Nanobody replacements against a GIY-YIG nuclease family protein from Bacteroidota

Target sequence: MPCFTYILFSTRLNLFYVGVTNNIEKRLIEHNKFASCFTSTGVPWTLLWSTSKTDRKSAERLESRLKNLTRKRKIEFMIKYKDGISQELSIKILNQLM

Starting nanobody, numbered sequentially along the chain: QVQLVETGGGLVQAGGSLRLSCAASGNIDSIFIMGWFRQAPGKQRELVAAIVNSGITNYADSVKGRFTISRDNTKGSVYLQMNSLKPEDTAVYYCAAFVTRNDNILGKYWGRGTQVTVSS

The two are predicted to dock like this:
């Protein structure tokens, strides 16, 4: 099964969230709807960027790398690997954060 | 490392009030969000209330209008004022601190919990 590394952003908290999942759509709904998640404080969360990996270990290695990037370098990474940018709203958000 | 210690739990009659306190120690500068979760027997732990460094709050629907969260960033303390308590509020209440680095949420720390029991 494909495994995804993804980056969310909360404008409410001005924070990123980096994670790994086998189902991005389901995971985004969980981040935005379930009160029991610690991320509910930052609702709404917007998917900015994602990429698929062949296995979970590869996705987790990228997750770790992205978590260690500074805010500036995280934004630069998403712009450099623009095929992973999710939607037009994601582009608008990234432009505002630059 | 962050350590959290809760105080203020106990037994109270329905309609009564309690005030929970949580003191953080260690690397408190990394704490971005503090909050309270609760777990009743046989149920999953749920968010009760959270407060961000900036003062932004989030409350579970079941406690809105009855509970108030507040924070002292200089002490690394968070407080939960619980009014109009109901038997359904009976649970172990856990303080939580959410830490960030590089504008990412990294993880969280938990206290040991304090029992709140609301009798009818």
């Amino acid at each position: 099964m494909p495994c995804f590394t993804y980056i969310l952003f909360s404008t409410r908290l001005n924070l990123f969230y980096v994670g790994v999942t086998n189902n991005i759509e389901k995971r985004l709904i969980e981040h935005n709807k379930f009160a029991s998640c610690f991320t509910s404080t930052g609702v709404p969360w917007t998917l900015l960027w994602s990429t698929s990996k062949t296995d979970r270990k590869s996705a987790e290695r990228l997750e770790s790398r992205l978590k260690n990037l500074t805010r500036k370098r995280k934004i630069e990474f998403m712009i450099k690997y623009k095929d992973g940018i999710s939607q037009e709203l994601s582009i608008k958000i990234l432009n505002q954060l630059m | 490392q962050v350590q959290l210690v809760e105080t203020g739990g106990g037994l109270v009659q329905a309609g009564g009030s309690l005030r929970l306190s949580c003191a953080a120690s260690g690397n408190i500068d990394s704490i971005f969000i503090m909050g309270w979760f609760r777990q009743a027997p046989g149920k999953q732990r749920e968010l009760v209330a959270a407060i961000v460094n900036s003062g932004i709050t989030n409350y579970a629907d079941s406690v809105k209008g009855r509970f108030t969260i507040s924070r002292d960033n200089t002490k690394g303390s968070v407080y939960l004022q619980m009014n109009s308590l109901k038997p359904e509020d009976t649970a172990v209440y856990y303080c939580a601190a959410f830490v960030t680095r590089n504008d990412n949420i990294l993880g969280k720390y938990w206290g040991r919990g304090t029992q709140v029991t609301v009798s009818s």

Every structure and binding outcome here is a computational prediction, not a measurement.

1. Q: Is predicted binding preserved, improved or reduced by changing the binder's phenylalanine 98 to tryptophan? A: Preserved. Either ring at this CDR3 position rests against the target's Phe38, so the larger one appears to add little. The binder's Asn104 loses its hydrogen bond to the backbone of target Lys67. The starting design stays.

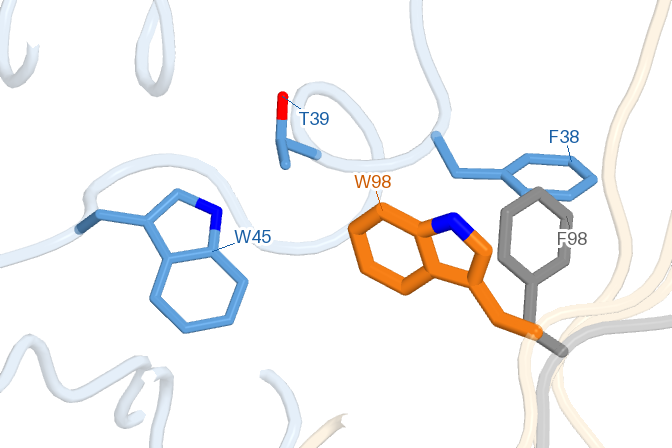
Phenylalanine 98 to tryptophan near target Phe38, Thr39 and Trp45, with the old side chain gray, the new one orange and target residues blue. These views use one predicted model apiece and draw its polar contacts as dashes; the text follows the consensus of the predictions, so the two can differ.

2. Q: Is the variant with phenylalanine 98 to arginine and aspartate 103 to glutamate predicted to bind more strongly? A: No, more weakly. The original CDR3 meets target Phe38 through Phe98, while Asp103 makes a salt bridge with target Arg71 and a backbone hydrogen bond with Phe16. The variant cannot be placed reliably on the target, and neither replacement can be blamed alone. Both are dropped.

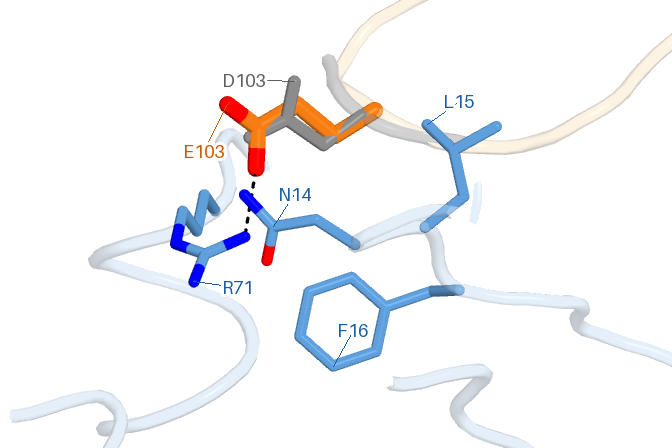
Aspartate 103 to glutamate, with target Asn14, Leu15, Phe16 and Arg71.

3. Q: True or false: with phenylalanine 32 to serine and isoleucine 56 to valine, predicted binding falls below the best design so far. A: False; it is about equal. In CDR1, Phe32 covers target Leu13 and Leu15, whereas serine only grazes Leu15. In CDR2, position 56 loses a faint contact with target Arg12. The binder's Leu47 takes over from Ile33 against target Thr41. The lost contacts seem dispensable, but the pair is not kept.

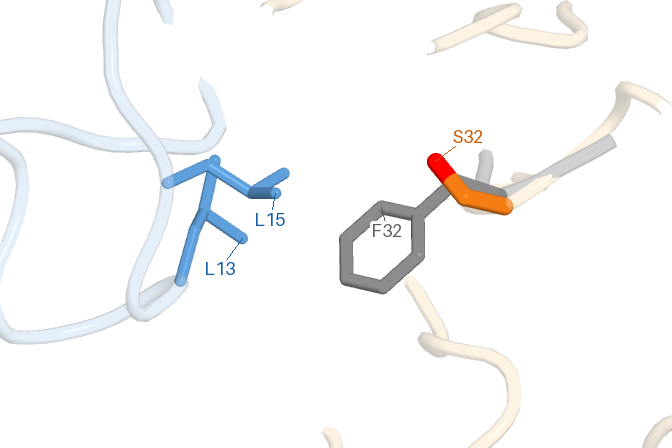
Phenylalanine 32 to serine, with target Leu13 and Leu15.

4. Q: Is predicted binding preserved, improved or reduced by aspartate 103 to asparagine together with asparagine 104 to glutamine? A: Improved. Asn103 trades the salt bridge with target Arg71 for a hydrogen bond, keeps the backbone bond with Phe16 and adds a bond to the Asn14 backbone. Gln104 still bonds to the target's Lys67 backbone, and now also bonds to Lys74 and lies against Phe16 and both lysines. Nearby, binder Asn102 gains a backbone bond to target Lys74, and binder Ile105 reaches target Tyr17. This wider network plausibly outweighs the lost charge pairing. Both replacements are carried forward.

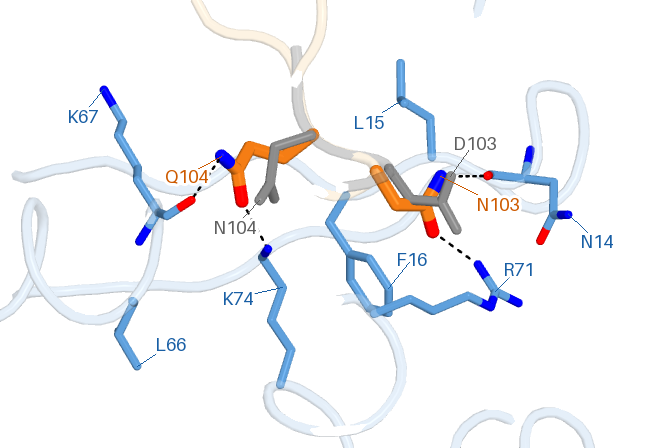
Aspartate 103 to asparagine and asparagine 104 to glutamine, with target Asn14, Phe16, Lys67, Arg71 and Lys74.

5. Q: Is the phenylalanine 98 to glutamine variant a stronger binder in the predictions? A: Yes, stronger. Glutamine keeps the contact with target Phe38, which the binder's Ala96 now also meets, and binder Asn58 gains a hydrogen bond to target Thr41. A slimmer, flexible side chain may let Phe38 settle closer against the nanobody. Gln98 is kept.

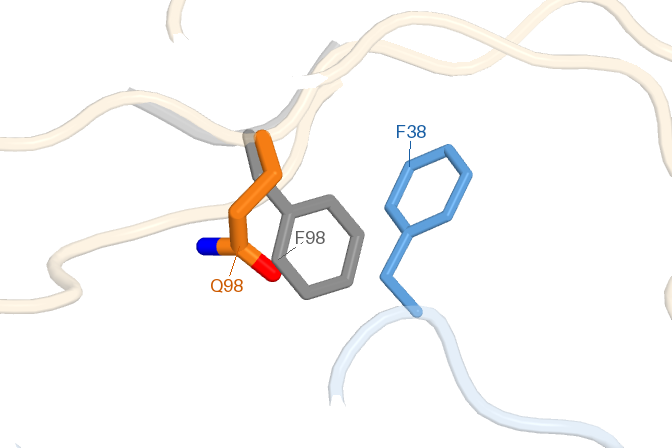
Phenylalanine 98 to glutamine, with target Phe38.

6. Q: True or false: with glutamine 104 to asparagine, the binder is expected to bind less well than the best design so far. A: True. Asparagine still touches target Lys74 but loses both hydrogen bonds and the contacts with Phe16 and Lys67. The amides differ by one methylene, so reach probably matters. This reversal shows that Gln104 contributes when Asn103 is present, and it stays.

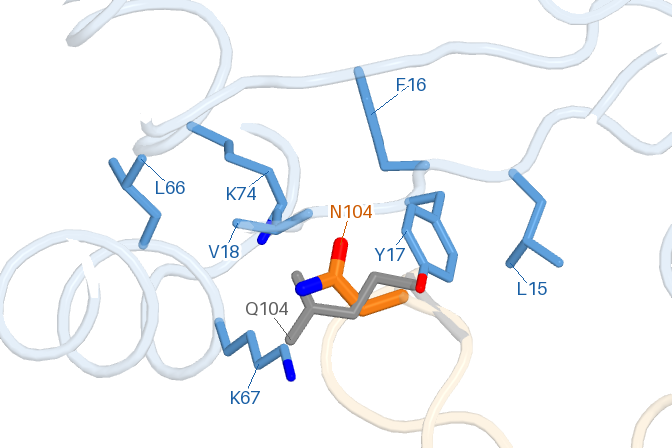
Glutamine 104 to asparagine, with target Phe16, Lys67 and Lys74.

7. Q: Is predicted binding preserved, improved or reduced following glycine 35 to threonine? A: Reduced. Gly35, in CDR1, only brushes target Phe38, and threonine makes no lasting contact. The binder's Ile33, Leu47 and Ala50 all lose hold of that ring, suggesting that glycine leaves space the ring needs. Gly35 stays.

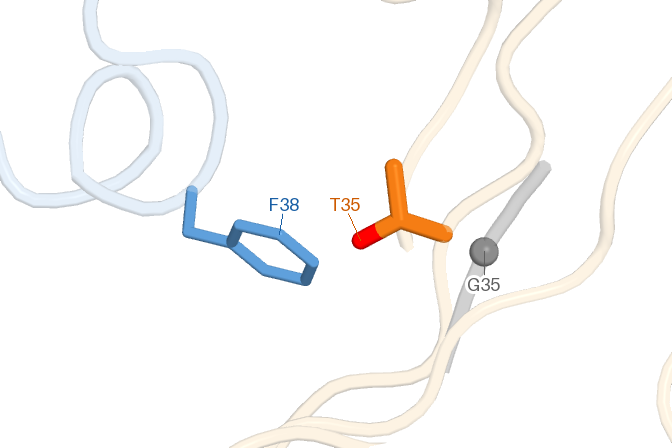
Glycine 35 to threonine, with target Phe38.

8. Q: Is the asparagine 103 to isoleucine variant predicted to be a stronger binder? A: No, it is far weaker. Asn103 hydrogen-bonds to target Asn14, Phe16 and Arg71, whereas the isoleucine variant has no dependable modelled position on the target. A branched hydrocarbon side chain cannot form hydrogen bonds and probably fits this polar site poorly. It is discarded.

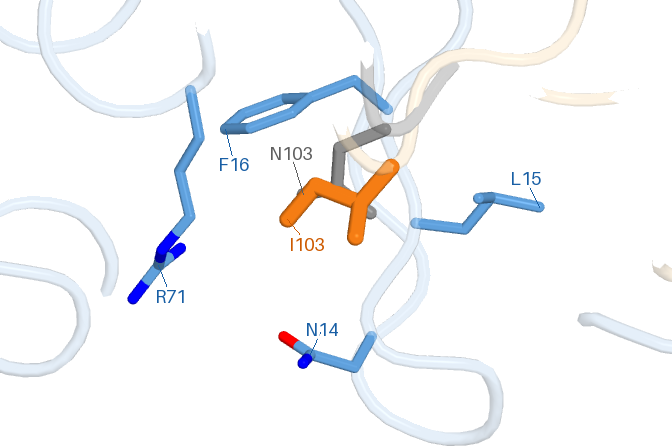
Asparagine 103 to isoleucine, with target Asn14, Leu15, Phe16 and Arg71.

9. Q: True or false: with asparagine 103 to histidine, predicted binding falls short of the best design so far. A: True, it binds less well. Histidine keeps the backbone bond with target Phe16 and touches Arg71, but the hydrogen bonds to Asn14 and Arg71 disappear. The neighboring binder Asn102 also loses contacts with target Lys67, Leu69 and Lys74. Polarity alone seems insufficient, perhaps because the ring is too bulky. Asn103 stays.

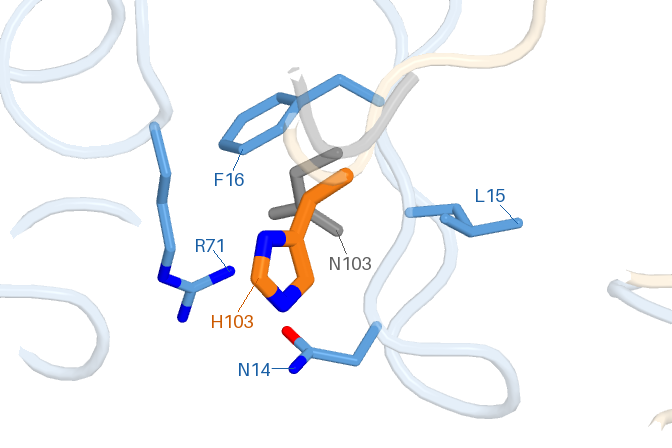
Asparagine 103 to histidine, with target Asn14, Leu15, Phe16 and Arg71.

10. Q: Is predicted binding preserved, improved or reduced following valine 52 to tyrosine? A: Reduced. Val52, in CDR2, makes a hydrophobic contact with target Leu13. Tyrosine instead lies against Thr41 and bonds to its backbone, while binder Asn58 loses its own bond to Thr41 and binder Ile105 leaves target Leu15. The new bond apparently fails to repay those losses, and valine stays.

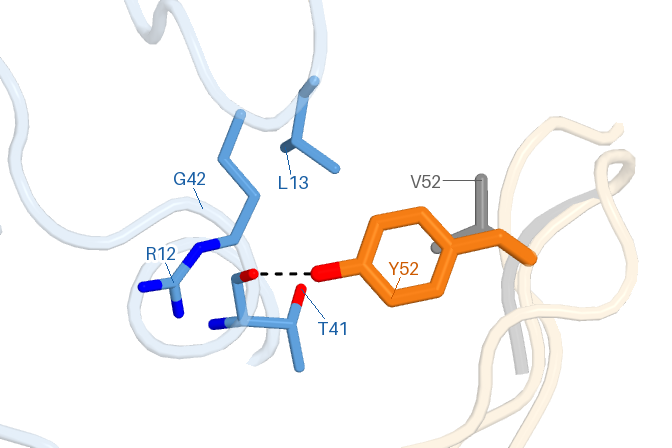
Valine 52 to tyrosine, with target Arg12, Leu13 and Thr41.

11. Q: Does alanine 97 to leucine give a stronger predicted binder? A: No, a much weaker one. Both residues at this CDR3 position only skim target Phe38, and binder Asn58 loses its hydrogen bond to target Thr41. Those contacts hardly explain so large a drop; leucine may crowd the base of the loop. Ala97 stays.

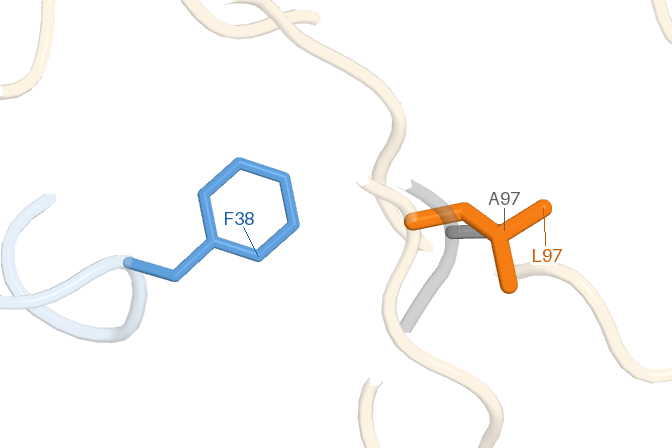
Alanine 97 to leucine, with target Phe38.

12. Q: True or false: with alanine 96 to tryptophan, the binder is expected to bind less well than the best design so far. A: True, far less well. Tryptophan, at the start of CDR3, touches target Phe38 as alanine does, but the binder's Ile33, Phe37 and Leu47 all lose that ring. The large indole probably pushes it out of its pocket. Alanine stays.

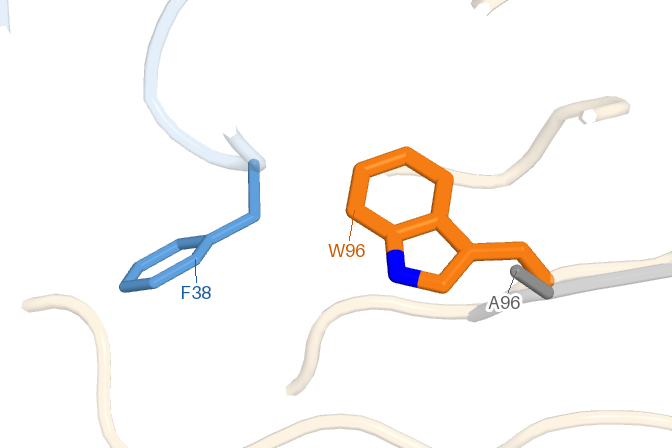
Alanine 96 to tryptophan, with target Phe38.

13. Q: Is predicted binding preserved, improved or reduced following asparagine 58 to tyrosine? A: Reduced. Asn58, in CDR2, hydrogen-bonds to target Ser40 and Thr41. Tyrosine leans on Thr41 but makes neither bond, and a new contact between framework Phe37 and target Ser36 does not compensate. A compact amide seems better matched to these small polar residues, and Asn58 stays.

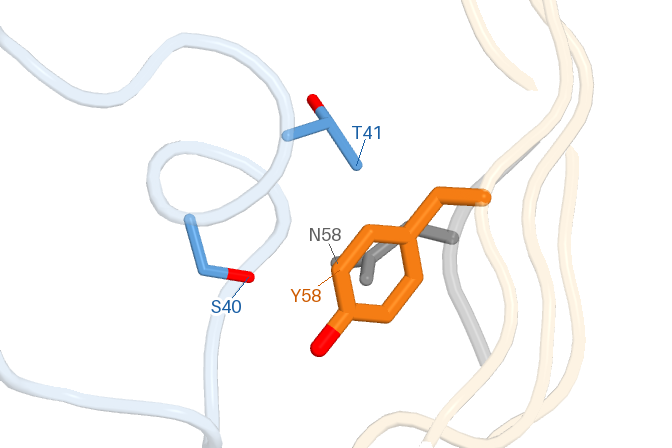
Asparagine 58 to tyrosine, with target Ser40 and Thr41.

14. Q: Is the leucine 106 to aspartate variant predicted to bind more strongly? A: Yes, more strongly. Neither residue at this CDR3 position touches the target consistently, and binder Ile105 loses its contact with target Trp45, so contacts do not explain the gain. The negative charge might suit the nearby target Lys67, though no salt bridge is seen. Asp106 is carried forward.

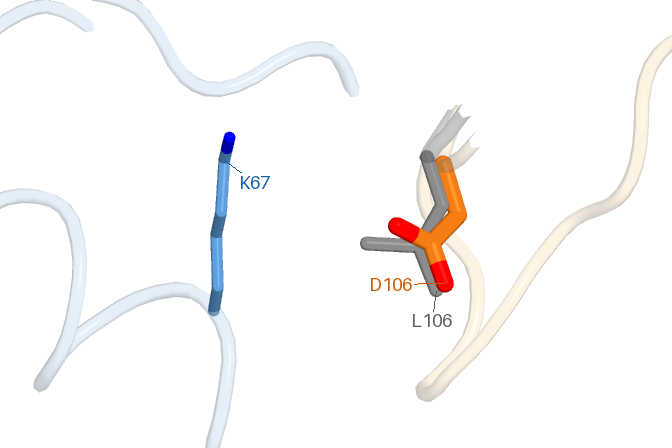
Leucine 106 to aspartate, with target Lys67.

15. Q: True or false: with aspartate 29 to serine, predicted binding drops below the best design so far. A: False; it binds about as well. This CDR1 position stays clear of the target with either residue, which probably explains why removing its charge matters little. The replacement is not kept.

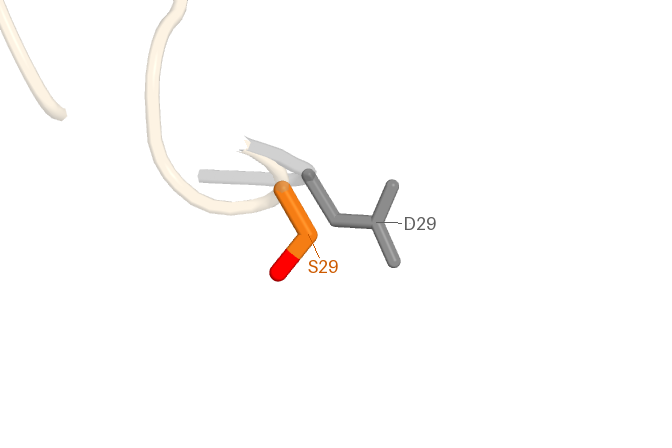
Aspartate 29 to serine, with no target residue close enough to draw.

16. Q: Is predicted binding preserved, improved or reduced following alanine 96 to isoleucine? A: Reduced. Isoleucine keeps the contact with target Phe38, and binder Ile105 regains target Trp45, so the contacts offer no clear cause. Taken with the larger loss for tryptophan, the result suggests that there is little spare room here. Ala96 stays.

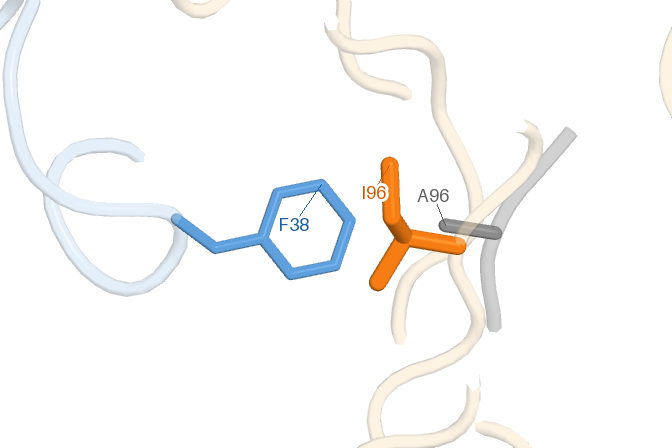
Alanine 96 to isoleucine, with target Phe38.

17. Q: Is the variant with threonine 57 to isoleucine and valine 99 to threonine a stronger predicted binder? A: No, it binds about as well. In CDR2, the backbone hydrogen bond from Thr57 to target Arg12 gives way to a glancing contact. Position 99, in CDR3, has no persistent contact either way, while binder Arg101 gains a bond to the target's Lys67 backbone. Loss and gain may cancel, and neither replacement is kept.

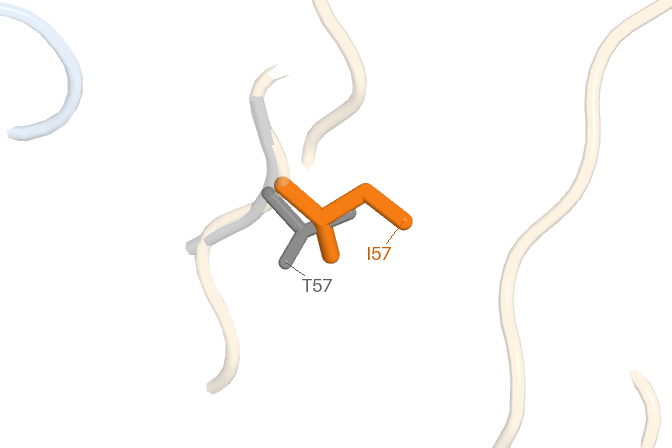
Threonine 57 to isoleucine, with no target residue close enough to draw.

18. Q: True or false: with valine 52 to arginine, the binder is expected to bind less well than the best design so far. A: True. Arginine still meets target Leu13, but binder Asn58 loses its bond to target Ser40, and binder Ile105 gives up target Leu15 while gaining Trp45. Tyrosine also cost an Asn58 bond and the Leu15 contact, so large residues here may shift the whole fit. Val52 stays.

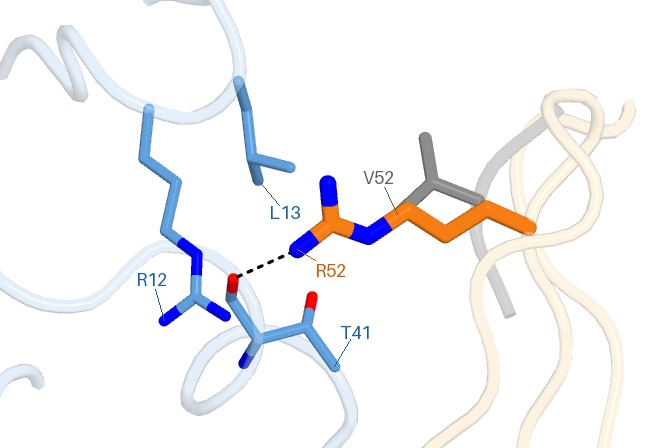
Valine 52 to arginine, with target Arg12, Leu13 and Thr41.

19. Q: Is predicted binding preserved, improved or reduced by methionine 34 to leucine together with asparagine 103 to glutamine? A: Reduced. Position 34, in CDR1, only grazes target Phe38 with either residue. Gln103 keeps the bonds to target Phe16 and Arg71 but misses the Asn14 backbone. The longer amide may fit less well, although its effect cannot be separated from that of Leu34. Both are dropped.

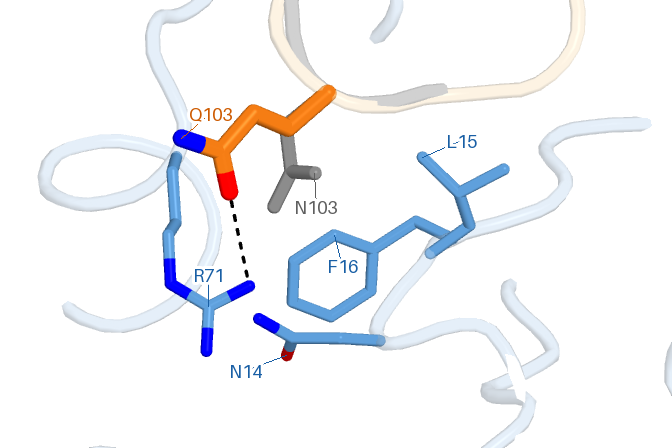
Asparagine 103 to glutamine, with target Asn14, Leu15, Phe16 and Arg71.

The best design overall comes from trial 14 and combines phenylalanine 98 to glutamine, aspartate 103 to asparagine, asparagine 104 to glutamine and leucine 106 to aspartate. It is predicted to bind far better than the starting design, with moderate confidence in the modelled interface.

Final sequence: QVQLVETGGGLVQAGGSLRLSCAASGNIDSIFIMGWFRQAPGKQRELVAAIVNSGITNYADSVKGRFTISRDNTKGSVYLQMNSLKPEDTAVYYCAAQVTRNNQIDGKYWGRGTQVTVSS

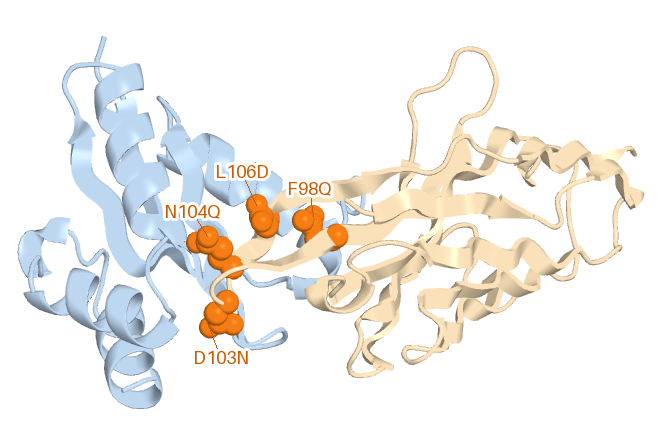
The final complex, with the target pale blue, the binder pale orange and side chains that differ from the start as orange spheres.

What does this target want from a binder? The predictions favor a CDR3 whose backbone pairs with target Phe16 through binder positions 103 and 105. They favor a short amide at 103 for the target's Asn14 and Arg71, a longer amide at 104 for Lys67 and Lys74, and retain hydrophobic Ile105 against Leu15 and Tyr17. Aspartate is preferred to leucine at 106, for uncertain reasons.

The predictions also favor a roomy pocket for target Phe38, lined by the binder's Ile33, Phe37, Leu47 and Ala50, with small residues at 35, 96 and 97 and glutamine at 98. In CDR2 they prefer compact Val52 against target Leu13 and a hydrogen-bonding Asn58 beside Ser40 and Thr41. The changes to avoid are added bulk at 35, 52, 58, 96 or 97, a hydrophobic or ring-shaped side chain at 103, and a shorter one at 104.